# Fitting a minibinder to a Bacillota ferredoxin

How can a small protein hold on to a surface that is both oily and charged? The site on this target, a ferredoxin from Bacillota or possibly one domain of it, is largely helical and mixes hydrophobic side chains with acidic and basic ones. Covering the oily groups is generally favorable, but taking water away from a charge is costly unless a partner replaces it.

Target sequence: MNATLMAPSTQYQACIDACNKCAQLCQECFRMCLLEADVKAREHCIMDLVDCAEICSTAACAMSRRSFHVNELCSSCATICDECASQCSKFPQEHCKMCADACRQCANECRKMDNMV

Starting minibinder, 94 residues: GPSEAEVEDLRIRLEVIAKVFYNGLGRPRDMVMRMVDSIAEIYRRGEATEEEALLVLFNELLRLYKAGSTEALTLEQLAEAVRRYKRAVAAAES

The predicted pose of the binder on its target:
Amino acid sequence: MNATLMAPSTQYQACIDACNKCAQLCQECFRMCLLEADVKAREHCIMDLVDCAEICSTAACAMSRRSFHVNELCSSCATICDECASQCSKFPQEHCKMCADACRQCANECRKMDNMV
Amino acid sequence: GPSEAEVEDLRIRLEVIAKVFYNGLGRPRDMVMRMVDSIAEIYRRGEATEEEALLVLFNELLRLYKAGSTEALTLEQLAEAVRRYKRAVAAAES
């Protein structure tokens, strides 16, 4: 059997891991943002965190089952993660910085999936 | 129990959650705001911490959204949701 034809999950695994980590950090950041003194200034960020966590989880599931729609879901995920990273970058707390970094990494991995042949 | 200033601070945060649902997810504003009023009262009674009130409101609004329900939970139903949350946290920490 040809080892190079091993499960496609090897090609997806970096993206799946990035999406799962991003979803976790978006949920943690959501909780922490609700408790910040300037919570009213974070409304857009909080809305993006909710959407980002949802799309990242969806994309990871789709890649895991090798959905025919991986490219479409990863494209949407990258767009939402880019905006979420932008919103989180406006705030100085560690949970915001970690979330922004995870969202950027996730967007980068999702774009790689969208470009795969 | 909490001071009036603390209740007002919580209400600001609850309204951020409310906007996620009635602005972001198209839920009926009066349904969402009835649940905000109820959870704020539970907090005023000292029956929830600030974090419990915020997270329970969010989780119950999300559950209703995913179920397609537009009927607000009563104060008593939300109070029970807070007690369930407290029990779940206690079990995870033991």
């Amino acid at each position: 059997m040809n080892a190079t034809l091993m499960a496609p999950s090897t090609q997806y695994q970096a993206c799946i891991d990035a999406c799962n980590k991003c979803a976790q950090l978006c949920q943690e950041c959501f909780r922490m943002c609700l408790l910040e003194a300037d919570v009213k200034a974070r409304e857009h960020c909080i809305m993006d965190l909710v959407d980002c966590a949802e799309i990242c989880s969806t994309a990871a599931c789709a890649m895991s089952r090798r959905s025919f729609h991986v490219n479409e879901l990863c494209s949407s995920c990258a767009t939402i993660c880019d905006e979420c990273a932008s919103q989180c970058s406006k705030f100085p707390q560690e949970h915001c910085k970690m979330c922004a970094d995870a969202c950027r990494q996730c967007a980068n991995e999702c774009r790689k999936m969208d470009n795969m042949v | 129990g909490p001071s009036e200033a603390e209740v007002e601070d919580l209400r600001i945060r609850l309204e951020v959650i409310a906007k996620v649902f009635y602005n972001g997810l198209g839920r009926p504003r009066d349904m969402v705001m009835r649940m905000v009023d109820s959870i704020a009262e539970i907090y005023r009674r000292g029956e929830a911490t600030e974090e419990e009130a915020l997270l329970v409101l969010f989780n119950e609004l999300l559950r209703l959204y995913k179920a397609g329900s537009t009927e607000a939970l009563t104060l008593e139903q939300l109070a029970e949701a807070v007690r369930r949350y407290k029990r779940a946290v206690a079990a995870a920490e033991s």

All structures and binding outcomes here are computed, and none has been checked by experiment. Every mutation is in the binder, and each variant is built on and compared with the best design so far.

## 1. G24K

Binder Gly24, in helix 1, has no stable contact with the target. What happens to predicted binding with G24K?

Prediction: It is roughly unchanged. Lys24 forms a salt bridge with target Asp51, and binder Ile12 settles against target Lys40. The bridge may only just repay the cost of shedding water. Gly24 stays.

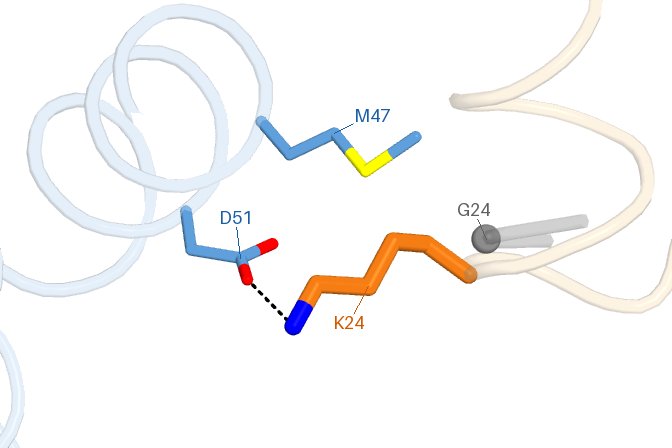
G24K beside target Met47 and Asp51, with the old side chain gray, the new one orange and target residues blue. Only one of the repeated predictions is pictured each time, with dashes for its possible hydrogen bonds; the text follows the consensus of the predictions, so the two can differ.

## 2. L62M

Binder Leu62, in helix 3, makes no lasting target contact. Is L62M expected to make a better or a worse binder?

Prediction: A better binder, and L62M is carried forward. Met62 only grazes target Val50. Its flexible chain may fit more comfortably, though so light a contact explains little.

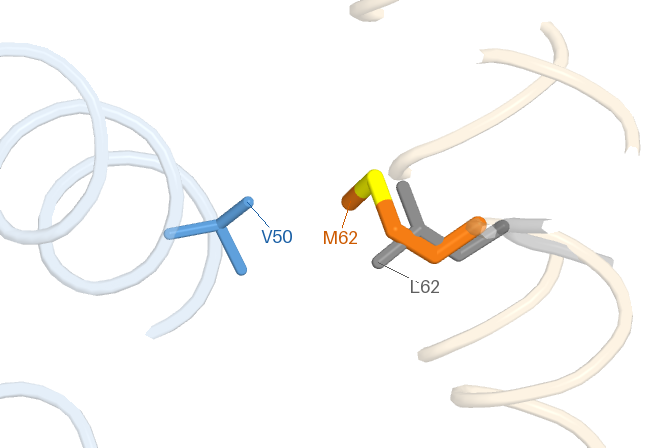
L62M beside target Val50.

## 3. I12L

Binder Ile12, in helix 1, rests against target Lys40. Does I12L sacrifice modelled binding strength?

Prediction: Yes, strength is sacrificed, so Ile12 stays. Leu12 lies against the same lysine, and the contacts do not explain the loss.

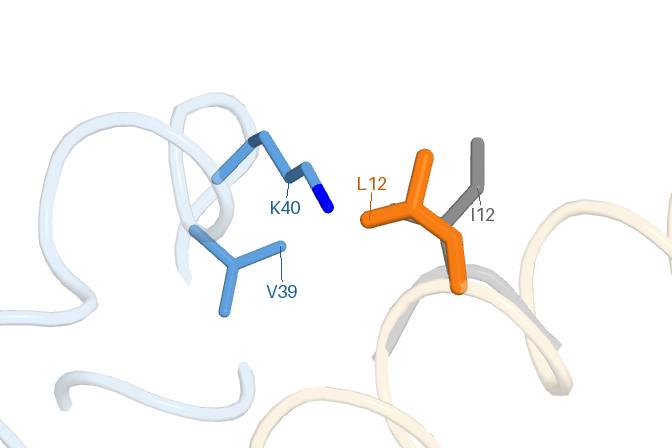
I12L with target Val39 and Lys40.

## 4. V20M and E51V

Binder Val20, in helix 1, touches target Met47 and Val50. Binder Glu51, in helix 3, forms a salt bridge with target Arg31 and leans on Leu35. Could V20M with E51V give a tighter predicted hold?

Prediction: No, a far looser hold, and neither is kept. No reliable bound arrangement emerges. Methionine may crowd the interface, and valine cannot pair with a charge, but their effects cannot be separated.

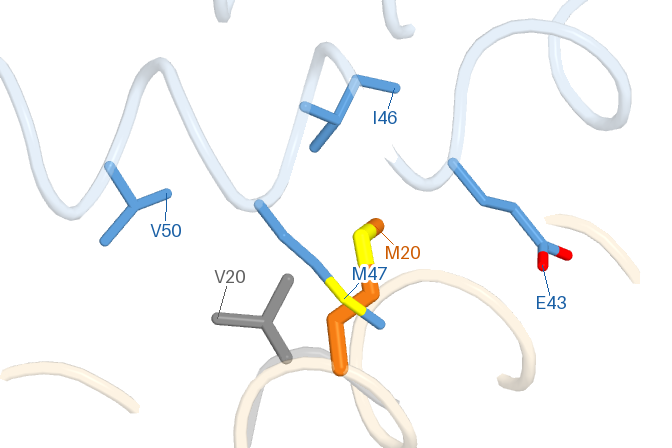
V20M, with the variant laid onto the earlier design's pose, near target Glu43, Ile46, Met47 and Val50.

## 5. R13V and K66H

Binder Arg13, in helix 1, hydrogen-bonds to the backbone of target Leu34 and Glu36 and lies against Val39. Binder Lys66, in helix 3, forms a salt bridge with target Glu54. If R13V and K66H were made, would computed binding suffer?

Prediction: Yes, severely, and both are dropped. The binder cannot be placed with confidence. Losing polar links on both helices is a plausible cause, with neither mutation's share known.

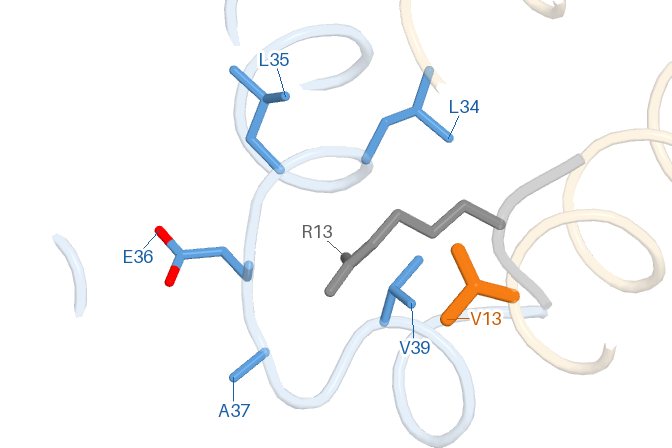
R13V with target Leu34, Leu35, Glu36, Ala37 and Val39.

## 6. R13Y and K19Y

In helix 1, binder Arg13 holds the target backbone at Leu34 and Glu36, while binder Lys19 pairs with target Glu43. Does the variant with R13Y and K19Y lose predicted affinity?

Prediction: Yes, a great deal, and neither is kept. Its position on the target is uncertain. Together the tyrosines remove two positive charges, which probably suit the backbone oxygens and glutamate better than aromatic rings do.

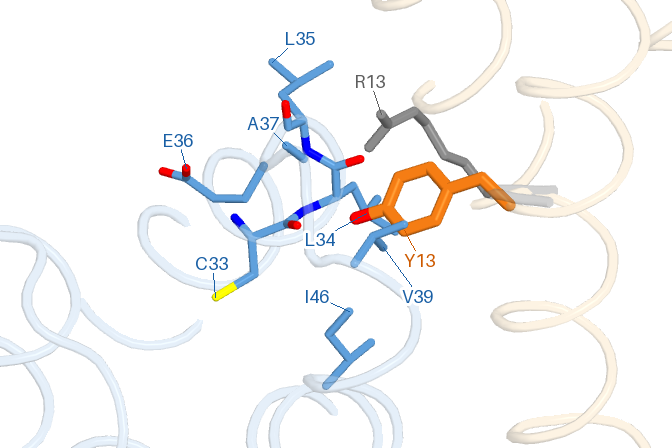
R13Y, with the variant laid onto the earlier design's pose, near target Cys33 through Ala37, Val39 and Ile46.

## 7. L25R

Binder Leu25 sits in a loop, without a regular partner on the target. What happens to modelled binding if we go with L25R?

Prediction: It improves greatly, and L25R is carried forward. Arg25 forms salt bridges with target Asp51 and Glu54. Its broad, charged tip can span neighboring acids, which likely outweighs the contact that binder Val20 loses with target Met47.

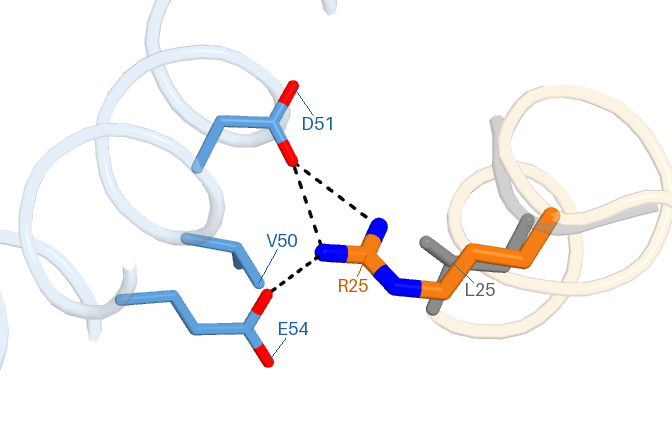
L25R with target Val50, Asp51 and Glu54.

## 8. F58L

Binder Phe58, in helix 3, nestles against target Phe30 and Val50. Would F58L be predicted to make a better or a worse binder?

Prediction: A much worse binder, so Phe58 stays. Leu58 reaches Phe30 but not Val50, and binder Leu55 loses contact with target Arg31. Leucine seems too small to cover this hydrophobic patch.

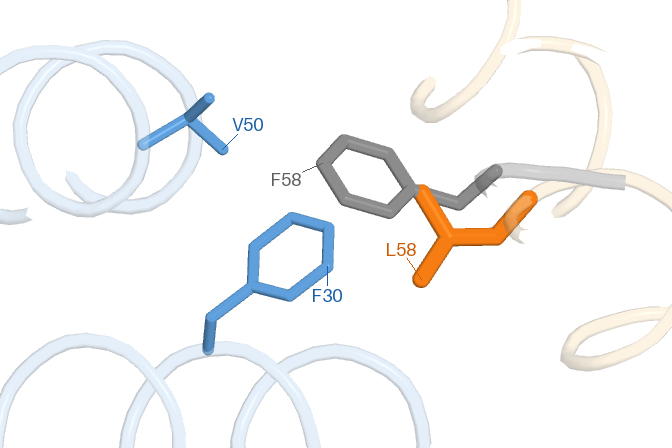
F58L with target Phe30 and Val50.

## 9. I12E

In the best design so far, binder Ile12 just brushes target Val39. Does I12E sacrifice computed binding strength?

Prediction: No, strength is about the same, and Ile12 stays. Glu12 rests against target Lys40 without forming a salt bridge. The nearby positive charge may help make an acid tolerable.

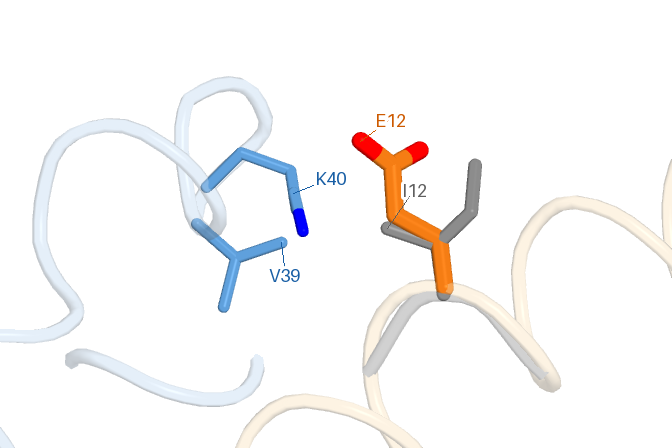
I12E with target Val39 and Lys40.

## 10. K66Y

Binder Lys66 now makes only glancing contact with target Glu54. Could K66Y give a tighter modelled hold?

Prediction: No, a looser hold, so Lys66 stays. Tyr66 does hydrogen-bond to Glu54, but that may be worth less than a positive charge near this acidic patch.

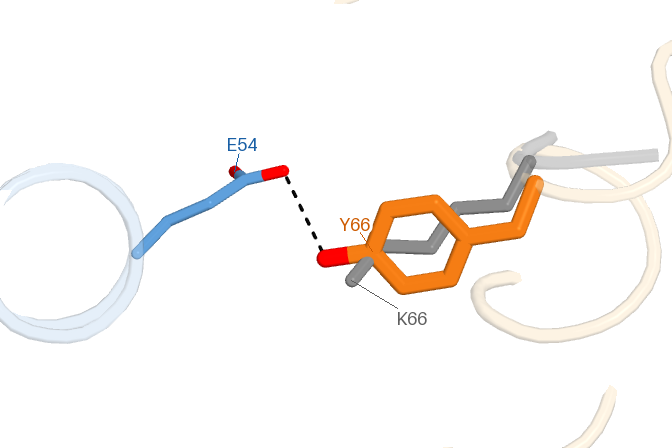
K66Y beside target Glu54.

## 11. M62Y

Binder Met62 lightly touches target Val50 and Glu54. If M62Y were made, would predicted binding suffer?

Prediction: No, it would hold steady, and Met62 stays. Tyr62 lies against Glu54 and hydrogen-bonds to it, perhaps merely replacing a bond that the acid would make with water.

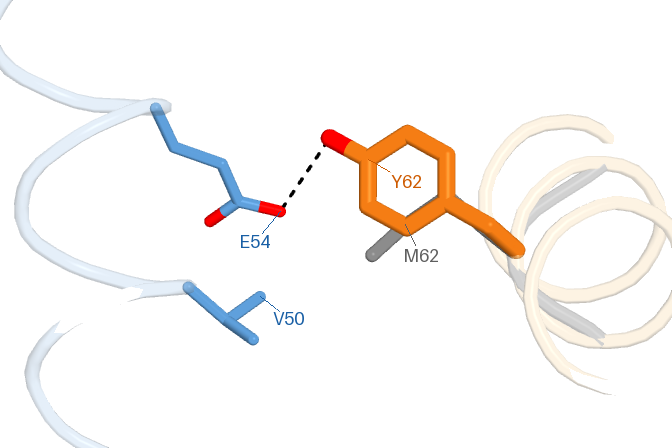
M62Y with target Val50 and Glu54.

## 12. R13L

Binder Arg13 still bonds to the backbone of target Leu34 and Glu36 and touches Val39. Does the R13L variant lose computed affinity?

Prediction: Yes, the loss is large, and Arg13 stays. No dependable pose is found. This mutation isolates the arginine's importance, which probably lies in hydrogen bonds that a leucine side chain cannot donate.

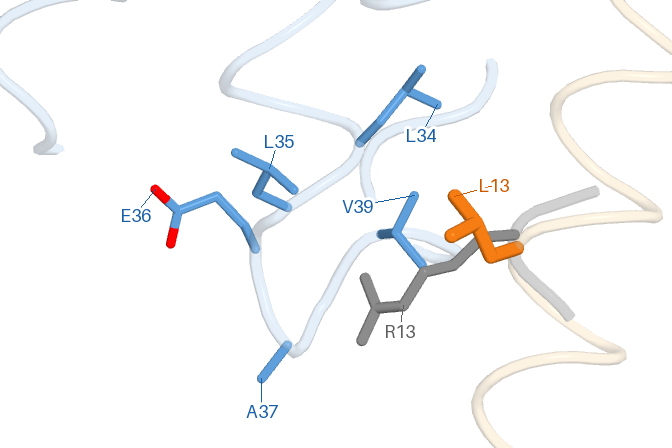
R13L with target Leu34, Leu35, Glu36, Ala37 and Val39.

## 13. V20I

Binder Val20 now sits against target Val50. What is expected to happen to binding with V20I?

Prediction: It improves, and V20I is carried forward. Ile20 reaches target Phe30. One extra carbon likely fills space beside the ring while preserving valine's branched shape.

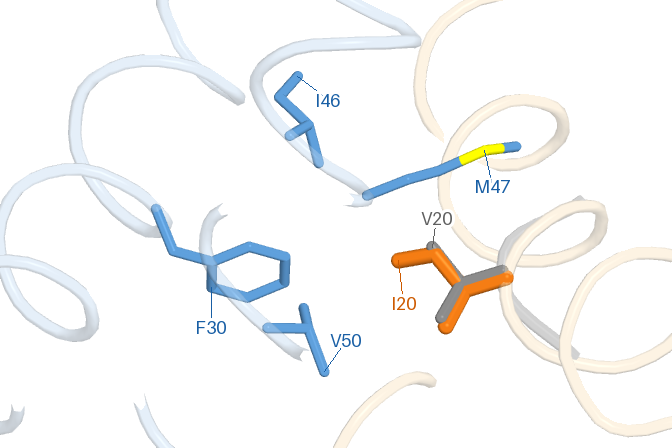
V20I with target Phe30, Ile46, Met47 and Val50.

## 14. V16I and L55M

Binder Val16, in helix 1, touches target Glu43 and Ile46, and binder Leu55, in helix 3, rests on target Arg31. Do V16I and L55M together make a better or a worse predicted binder?

Prediction: A better binder, and both are carried forward. Ile16 adds target Val39 to its contacts, while Met55 remains on Arg31. Fuller packing may be the reason, but neither mutation can be credited alone.

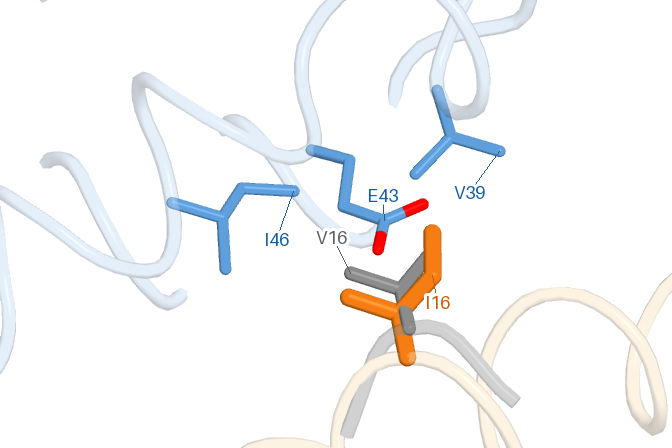
V16I with target Val39, Glu43 and Ile46.

## 15. R13K

Binder Arg13 continues to link the backbone of target Leu34 and Glu36, alongside Val39. Does R13K sacrifice predicted binding strength?

Prediction: Yes, heavily, so Arg13 stays. Lys13 touches Leu34 and Val39 and keeps the hydrogen bond to Leu34, but loses the one to Glu36. Charge alone seems insufficient without arginine's forked array of hydrogen-bond donors.

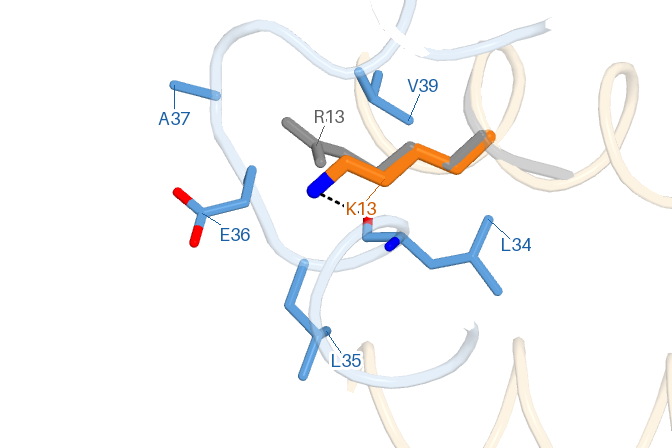
R13K with target Leu34, Leu35, Glu36, Ala37 and Val39.

## 16. I16Y

Binder Ile16 fits against target Val39, Glu43 and Ile46. Could I16Y give a tighter computed hold?

Prediction: No, a looser hold, and Ile16 stays. Tyr16 keeps Val39 and Glu43 but trades Ile46 for target Lys40, while binder Ile20 picks up target Met47. The ring may be too bulky to settle beside Ile46.

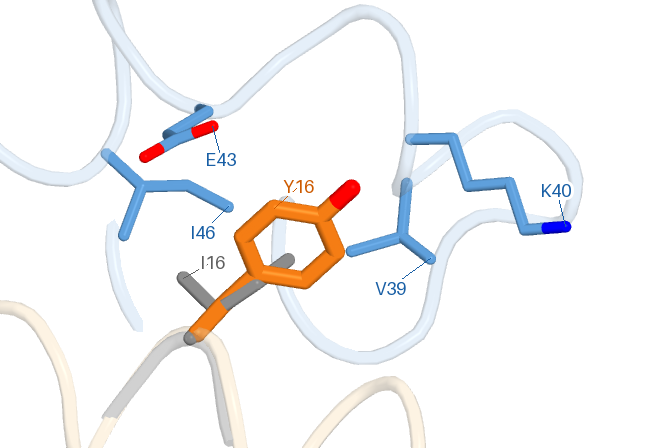
I16Y with target Val39, Lys40, Glu43 and Ile46.

## 17. R25K

From its loop, binder Arg25 bridges target Asp51 and Glu54. If R25K were made, would modelled binding suffer?

Prediction: Yes, it would suffer, so Arg25 stays. Lys25 finds no stable partner, although binder Met55 gains contact with target Phe30. Lysine's shorter reach and smaller tip probably cannot span the acids.

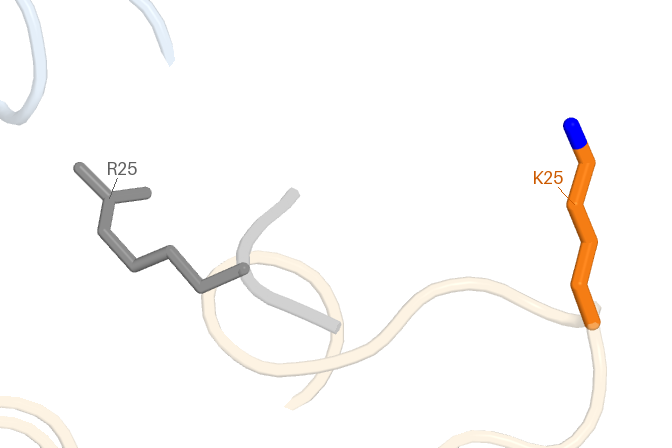
R25K, with the old binder laid onto the new pose and no target residues drawn.

## 18. F58G

Binder Phe58 still covers target Phe30 and Val50. Does the F58G variant lose predicted affinity?

Prediction: Yes, affinity is lost, and Phe58 stays. Gly58 makes no lasting contact. Binder Ile20 now meets target Met47 and binder Met62 presses on target Glu54, but these apparently cannot replace the ring.

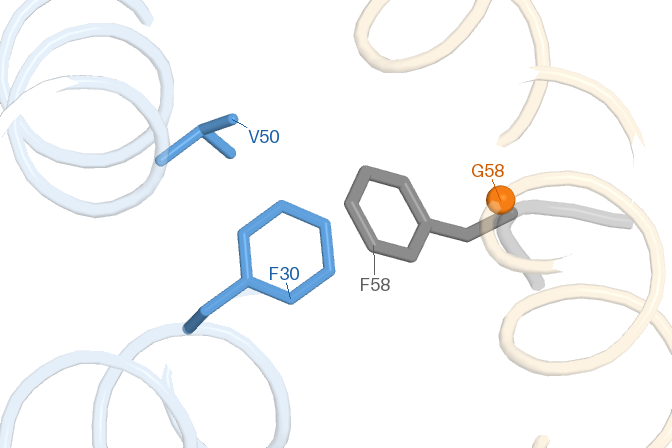
F58G with target Phe30 and Val50.

## What does this target want from a binder?

The best design overall is variant 14, carrying V16I, V20I, L25R, L55M and L62M. It is predicted to bind far better than the start, with a confidently modelled interface.

Final sequence: GPSEAEVEDLRIRLEIIAKIFYNGRGRPRDMVMRMVDSIAEIYRRGEATEEEALMVLFNELMRLYKAGSTEALTLEQLAEAVRRYKRAVAAAES

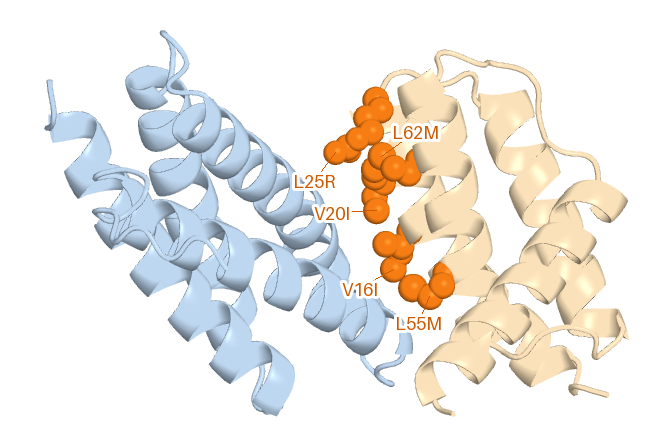
The final complex, with the target pale blue, the binder pale orange and side chains that differ from the start as orange spheres.

The predictions favor two binder arginines: Arg13 for the backbone of target Leu34 and Glu36, and Arg25 for target Asp51 and Glu54. Binder Lys19 and Glu51 add salt bridges to target Glu43 and Arg31, respectively, though neither is tested alone.

They also favor closely sized hydrophobic side chains. Binder Phe58 and Ile20 cover target Phe30 and Val50, while binder Ile16 fits against target Val39, Glu43 and Ile46. Methionine or tyrosine serves at binder position 62, and the separate value of binder Met55 is unknown.

In the binder, the predictions argue against replacing either arginine, even with lysine, shrinking Phe58, putting tyrosine at position 16 or 66, or putting leucine at 12. They give no reliable reward for simply adding a hydrogen bond or salt bridge, and appear to favor side chains whose shape and reach match the site as well as their chemistry does.